Interviewer: How does the starting minibinder sit on its target, the bacterial copper-sensing repressor CsoR?

Target: MNSLCELDKKELTNRLKRIEGQVRGIQRMIDEEKYCVDILNQINAIQGGLKKVSLKIFDKHVHGCVQRAVKNEQGDEIIDELMNVVEKFTK

Starting binder: SEEVEEKIRELEEALEEAEEVAEESGGSSFSDEEKEEALRTARSLARIARIVARKYAPKKALRFVDVAIEFVEYIMELFLNQ

Designer: Its second and third helices cover a largely hydrophobic helical surface, including target L55, F58, V62, V66, I79, M83 and V86, with salt bridges around it. All structures and binding changes here come from a computational model of the interface, not from measurement.

Interviewer: With that binder as the baseline, what do E34D and R63E do?

Designer: Predicted binding is about unchanged, and neither edit is kept. The shorter D34 loses the salt bridge to target K52, and E63 loses the one to target E87, suggesting that neither is essential here.

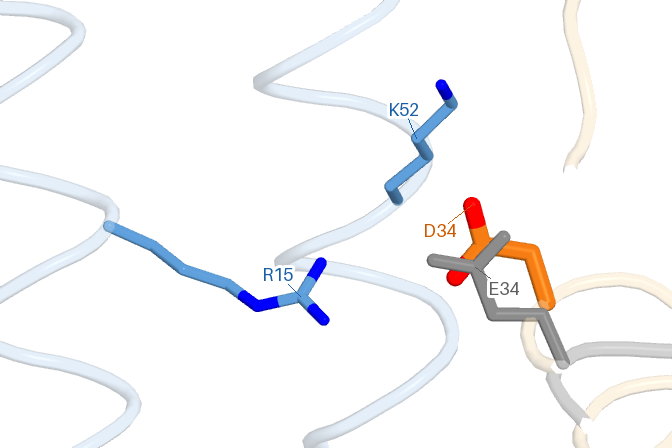
E34D near target R15 and K52, with the old side chain gray, the new one orange and target residues blue. Here and below, any dashes link polar atoms that lie close in one sampled model; the text counts only contacts that most of the models share.

Interviewer: What about E34R, V52I and K55T?

Designer: Computed binding goes down sharply, with no reliable placement of the binder. Arginine may repel target K52, which E34 attracts, but the edits aren't separated.

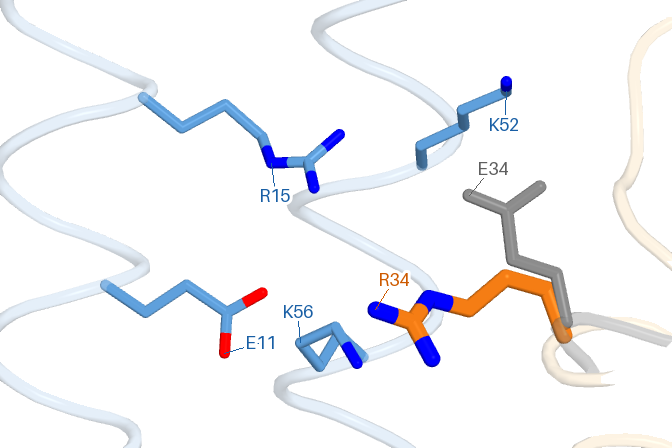
E34R overlaid on the baseline pose, near target R15, K52 and K56.

Interviewer: And L45H, R63L and F71L?

Designer: The predicted effect is strongly negative, and the pose is uncertain. Polar histidine replaces leucine against target V62, and the ring covering target L55, F58 and V86 disappears, plausibly weakening hydrophobic packing.

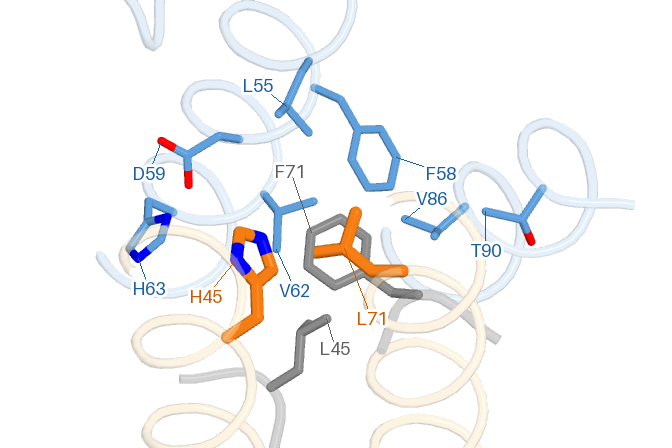
F71L and L45H beside target L55, F58, V62 and V86.

Interviewer: How about Y56Q with R63K?

Designer: Predicted affinity is higher, so this variant becomes the baseline. Y56 hydrogen-bonds to the backbone of target D76; the flexible Q56 bonds to that residue and also reaches target I79, which may help. K63 stays against target M83 without arginine's salt bridge.

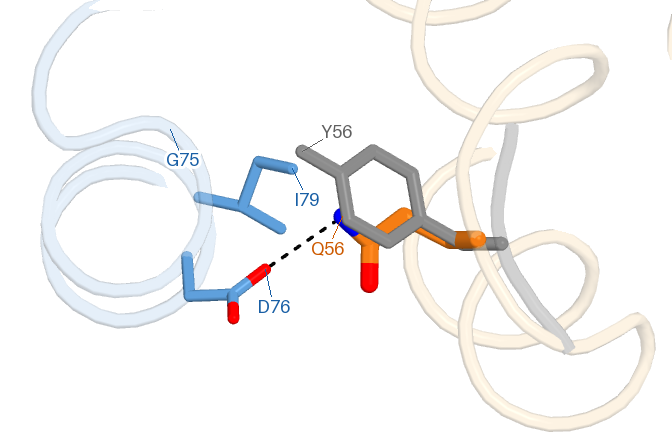
Y56Q beside target G75, D76 and I79.

Interviewer: What happens with Q56H and F71W?

Designer: Computed binding goes up, and both edits carry forward. H56 keeps the hydrogen bond and rests against target D76. Tryptophan's larger ring retains target L55, F58 and V86 and adds F89, probably filling that hydrophobic patch better.

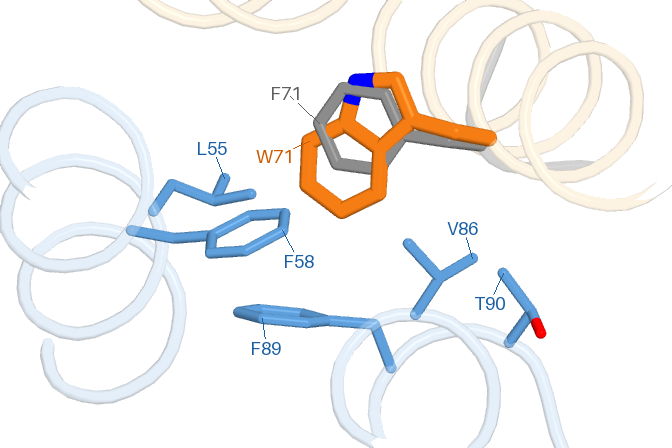
F71W among target L55, F58, V86 and F89.

Interviewer: And I51R with W71F?

Designer: Predicted binding is greatly reduced. I51 covers target A69 and V70, whereas charged arginine only grazes the alanine. F71 trades target V86 for T90. Either edit could contribute.

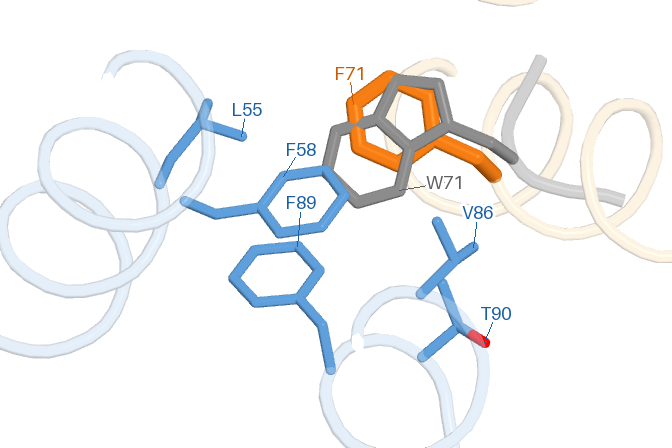
W71F among target L55, F58, V86, F89 and T90.

Interviewer: What of K60H, K63M and F64I?

Designer: They are predicted to be very damaging, leaving no dependable pose. Removing K60's salt bridge to target D80 and F64's ring from target I79, L82 and M83 may explain it.

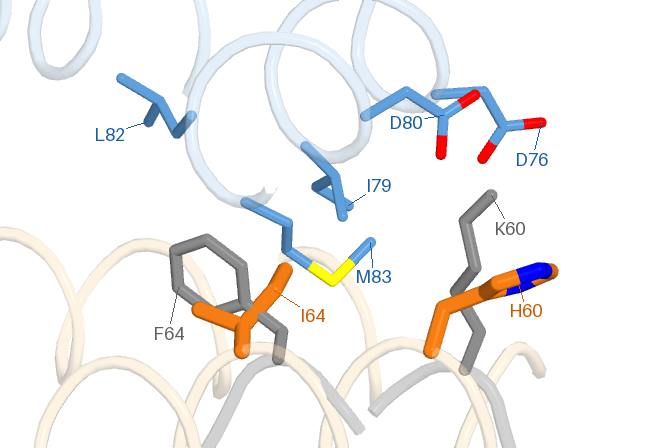
K60H and F64I overlaid on the baseline pose, near target I79, D80, L82 and M83.

Interviewer: How do S29Y and L45W fare?

Designer: Predicted affinity is much lower. Y29 adds target N44 and G48, and W45 reaches beyond target V62 to L82 and V86. But binder R40, T41 and I48 lose contacts, so the added bulk may displace the second helix.

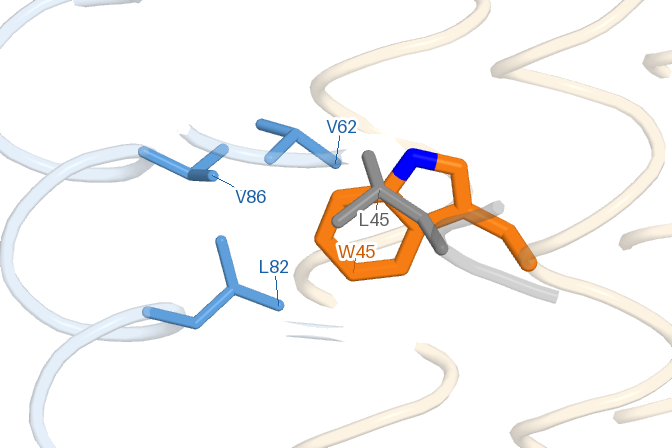
L45W beside target V62, L82 and V86.

Interviewer: And L45Y with F64N?

Designer: Computed binding falls steeply, and no trustworthy arrangement emerges. Tyrosine may crowd target V62, while small, polar asparagine seems ill suited to F64's hydrophobic site.

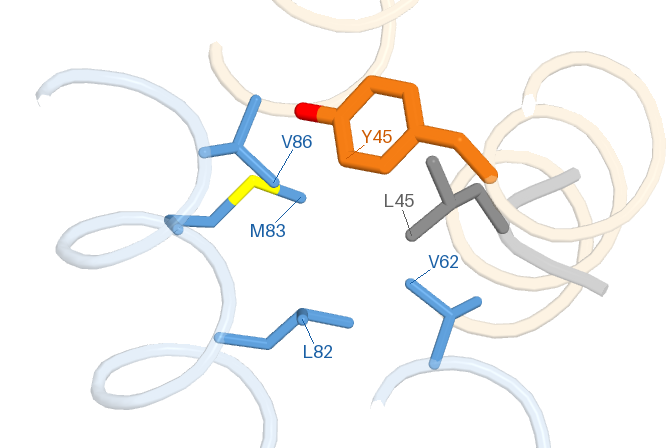
L45Y near target V62, L82, M83 and V86.

Interviewer: What about R40K and V67L?

Designer: The predicted effect is strongly negative. Although still positive, K40 loses the salt bridge to target D59, perhaps needing arginine's reach. The larger L67 shifts from target V86 to E87.

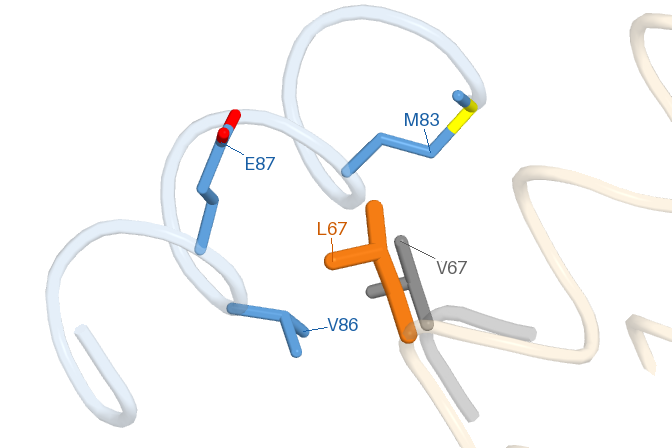
V67L beside target M83, V86 and E87.

Interviewer: What do S44N, R47F and F64I give?

Designer: Much lower predicted affinity. N44 and F47 settle against target V66, but I64 keeps only target I79, losing L82 and M83. Nearby polar links to target D76 and D80 also vanish, suggesting that F64's ring supports this region.

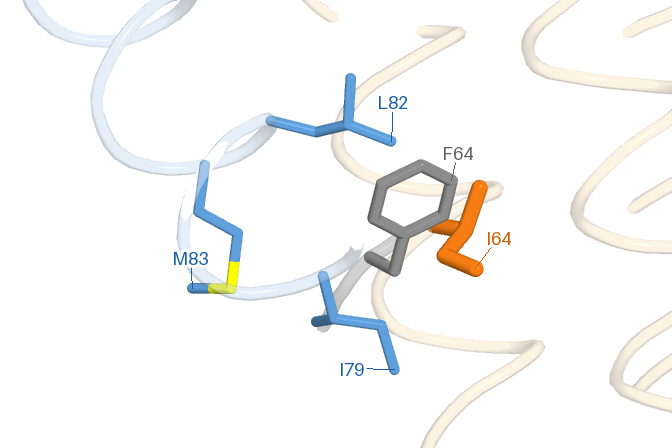
F64I beside target I79, L82 and M83.

Interviewer: And V67L paired with W71F?

Designer: Predicted binding is reduced. L67 keeps valine's partners and adds target E87, while F71 lets go of target V86 and F89. The smaller ring is a plausible cause, though it isn't isolated.

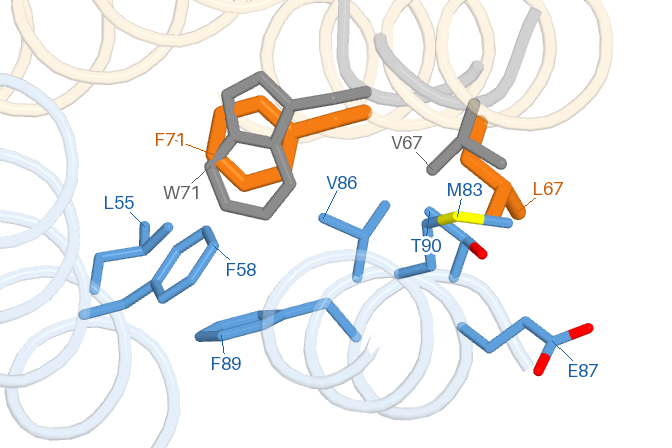
W71F and V67L near target L55, F58, M83, V86 and F89.

Interviewer: How about E34D, I48K and W71S?

Designer: This variant is predicted to be severely damaging, and its placement is unresolved. Lysine puts charge where I48 meets target C65 and V66, and serine removes the large ring; both probably undermine hydrophobic packing.

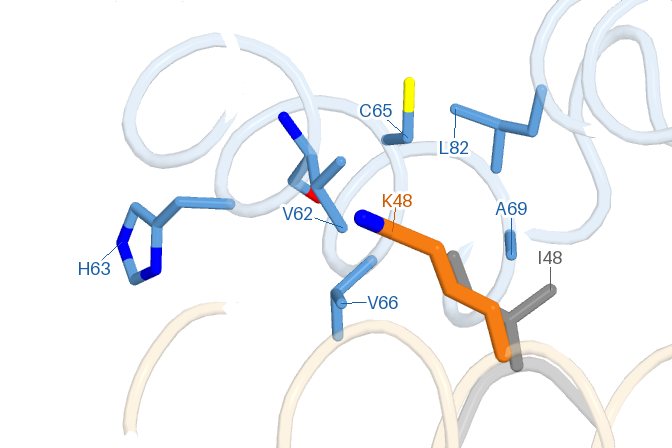
I48K overlaid on the baseline pose, near target V62, C65 and V66.

Interviewer: What follows from T41L, W71F and Y74E?

Designer: Computed binding drops far. L41 loses threonine's hydrogen bonding to target D59, and F71 loses target F58. E74 still meets target F89 and T90, though a carboxylate probably suits them less than a ring.

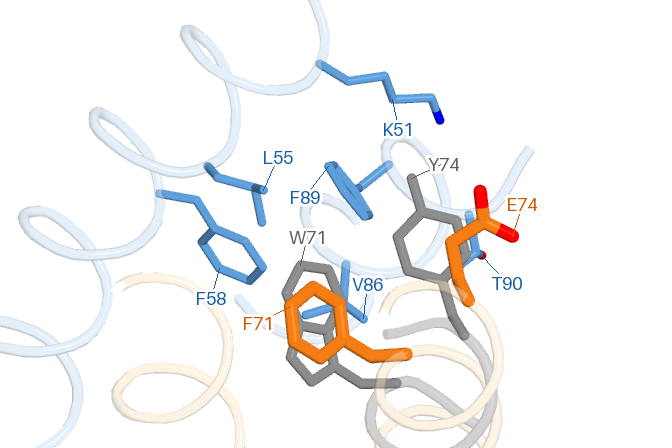
W71F and Y74E near target L55, F58, F89 and T90.

Interviewer: And F30Y, S44N and H56Y?

Designer: Predicted binding is improved, making this the baseline. Y30 retains target K52 and L55, and the longer N44 rests on target V66, which serine only brushes. Y56 exchanges target D76 and I79 for G75. Binder E37 and R40 gain contact with target D59, while binder T41 loses its hydrogen bond there. No single edit can be credited.

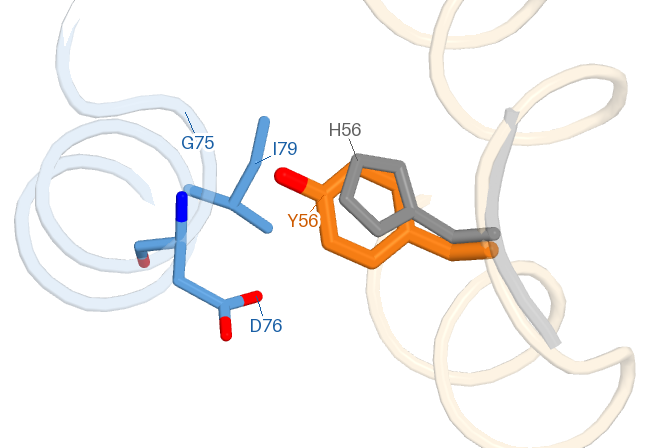
H56Y beside target G75, D76 and I79.

Interviewer: What about N44D and V67A?

Designer: They are predicted to be tolerated, with little change, so the baseline stays. D44 gains a hydrogen bond to target H63 but sits near negative target D59, and the smaller A67 loses target V86. Gains and costs may cancel.

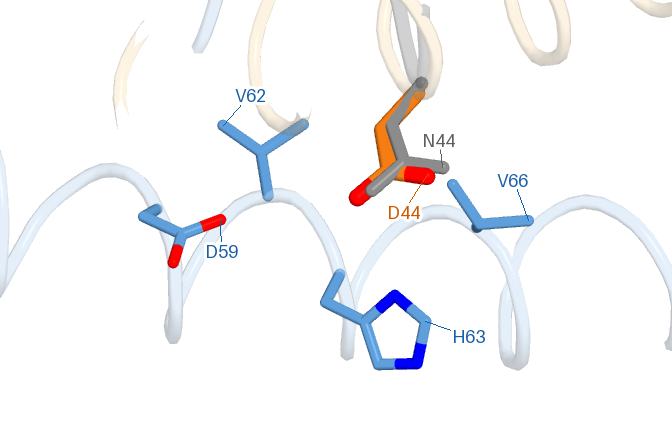
N44D among target D59, V62, H63 and V66.

Interviewer: How do L45V, V52Y and Y74L fare?

Designer: Predicted affinity is far lower. V45 and L74 keep their predecessors' partners, and Y52 extends beyond target I79 to A69 and G75. Binder E37 and R40 lose some packing, but the contacts don't clearly explain so large a drop.

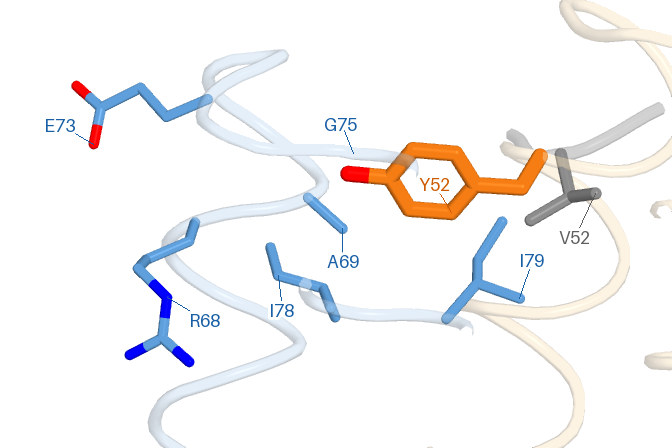
V52Y near target A69, G75 and I79.

Interviewer: And E34D with N44S?

Designer: Computed binding goes down. D34 preserves the salt bridge to target K52. S44 moves from target V66 to V62, which binder L45 loses, so the shorter serine may be responsible.

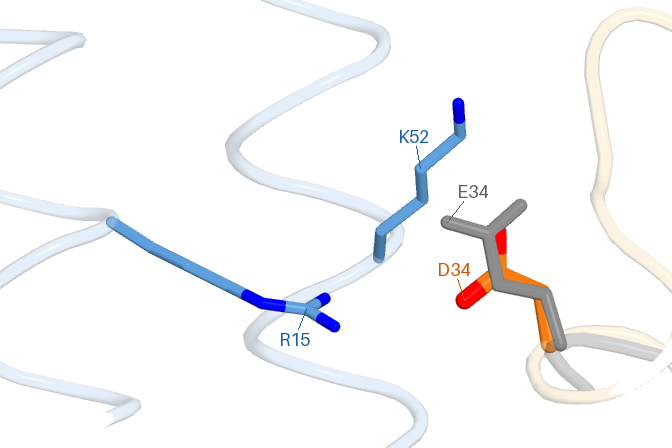
E34D near target R15 and K52.

Interviewer: What about Y30D and I48V?

Designer: The predicted effect is negative. D30 gives up the ring's packing against target K52 and L55, and binder S29 and E34 lose their bonds to that lysine. The smaller V48 swaps target C65 for L82.

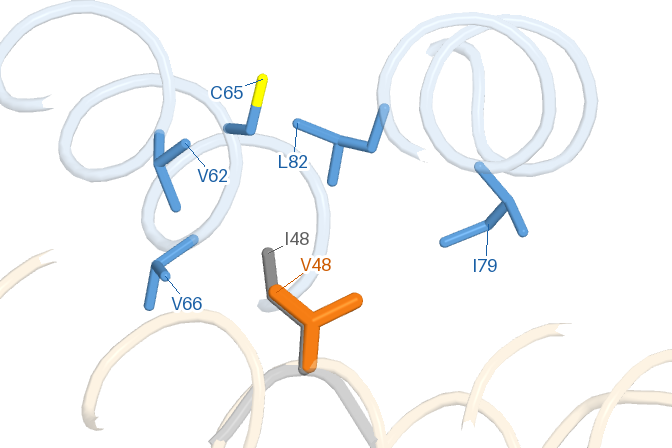
I48V among target C65, V66 and L82.

Interviewer: Which design comes out best overall?

Designer: The one carrying F30Y, S44N, R63K and F71W, with position 56 back at tyrosine. Its predicted binding is far better than the start's, and its interface is confidently modelled.

Final binder: SEEVEEKIRELEEALEEAEEVAEESGGSSYSDEEKEEALRTARNLARIARIVARKYAPKKALKFVDVAIEWVEYIMELFLNQ

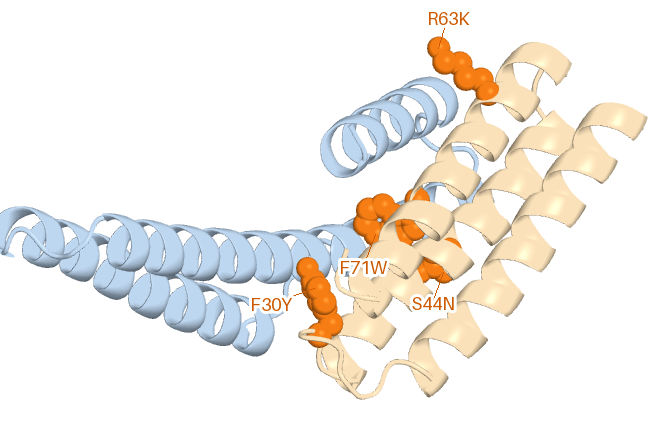
The final complex, with the target pale blue, the binder pale orange and side chains that differ from the start as orange spheres.

Interviewer: So what does this target want from a binder?

Designer: The predictions favor a fitted hydrophobic face, though grouped edits make each position's role an inference. They favor aromatic rings: binder W71 over target L55, F58, V86 and F89; binder F64 over target I79, L82 and M83; and a ring at binder position 30 against target K52 and L55. Binder L45, I48 and I51 supply medium aliphatic side chains along the target helix from V62 to V70.

Around that face, they favor keeping binder R40 and K60 opposite target aspartates, and N44 against target V66. Binder positions 56 and 63 appear more forgiving. They disfavor shrinking the rings, putting charge at binder 48 or 51, and placing bulky aromatics at 45 or 52, even when those reach more of the target.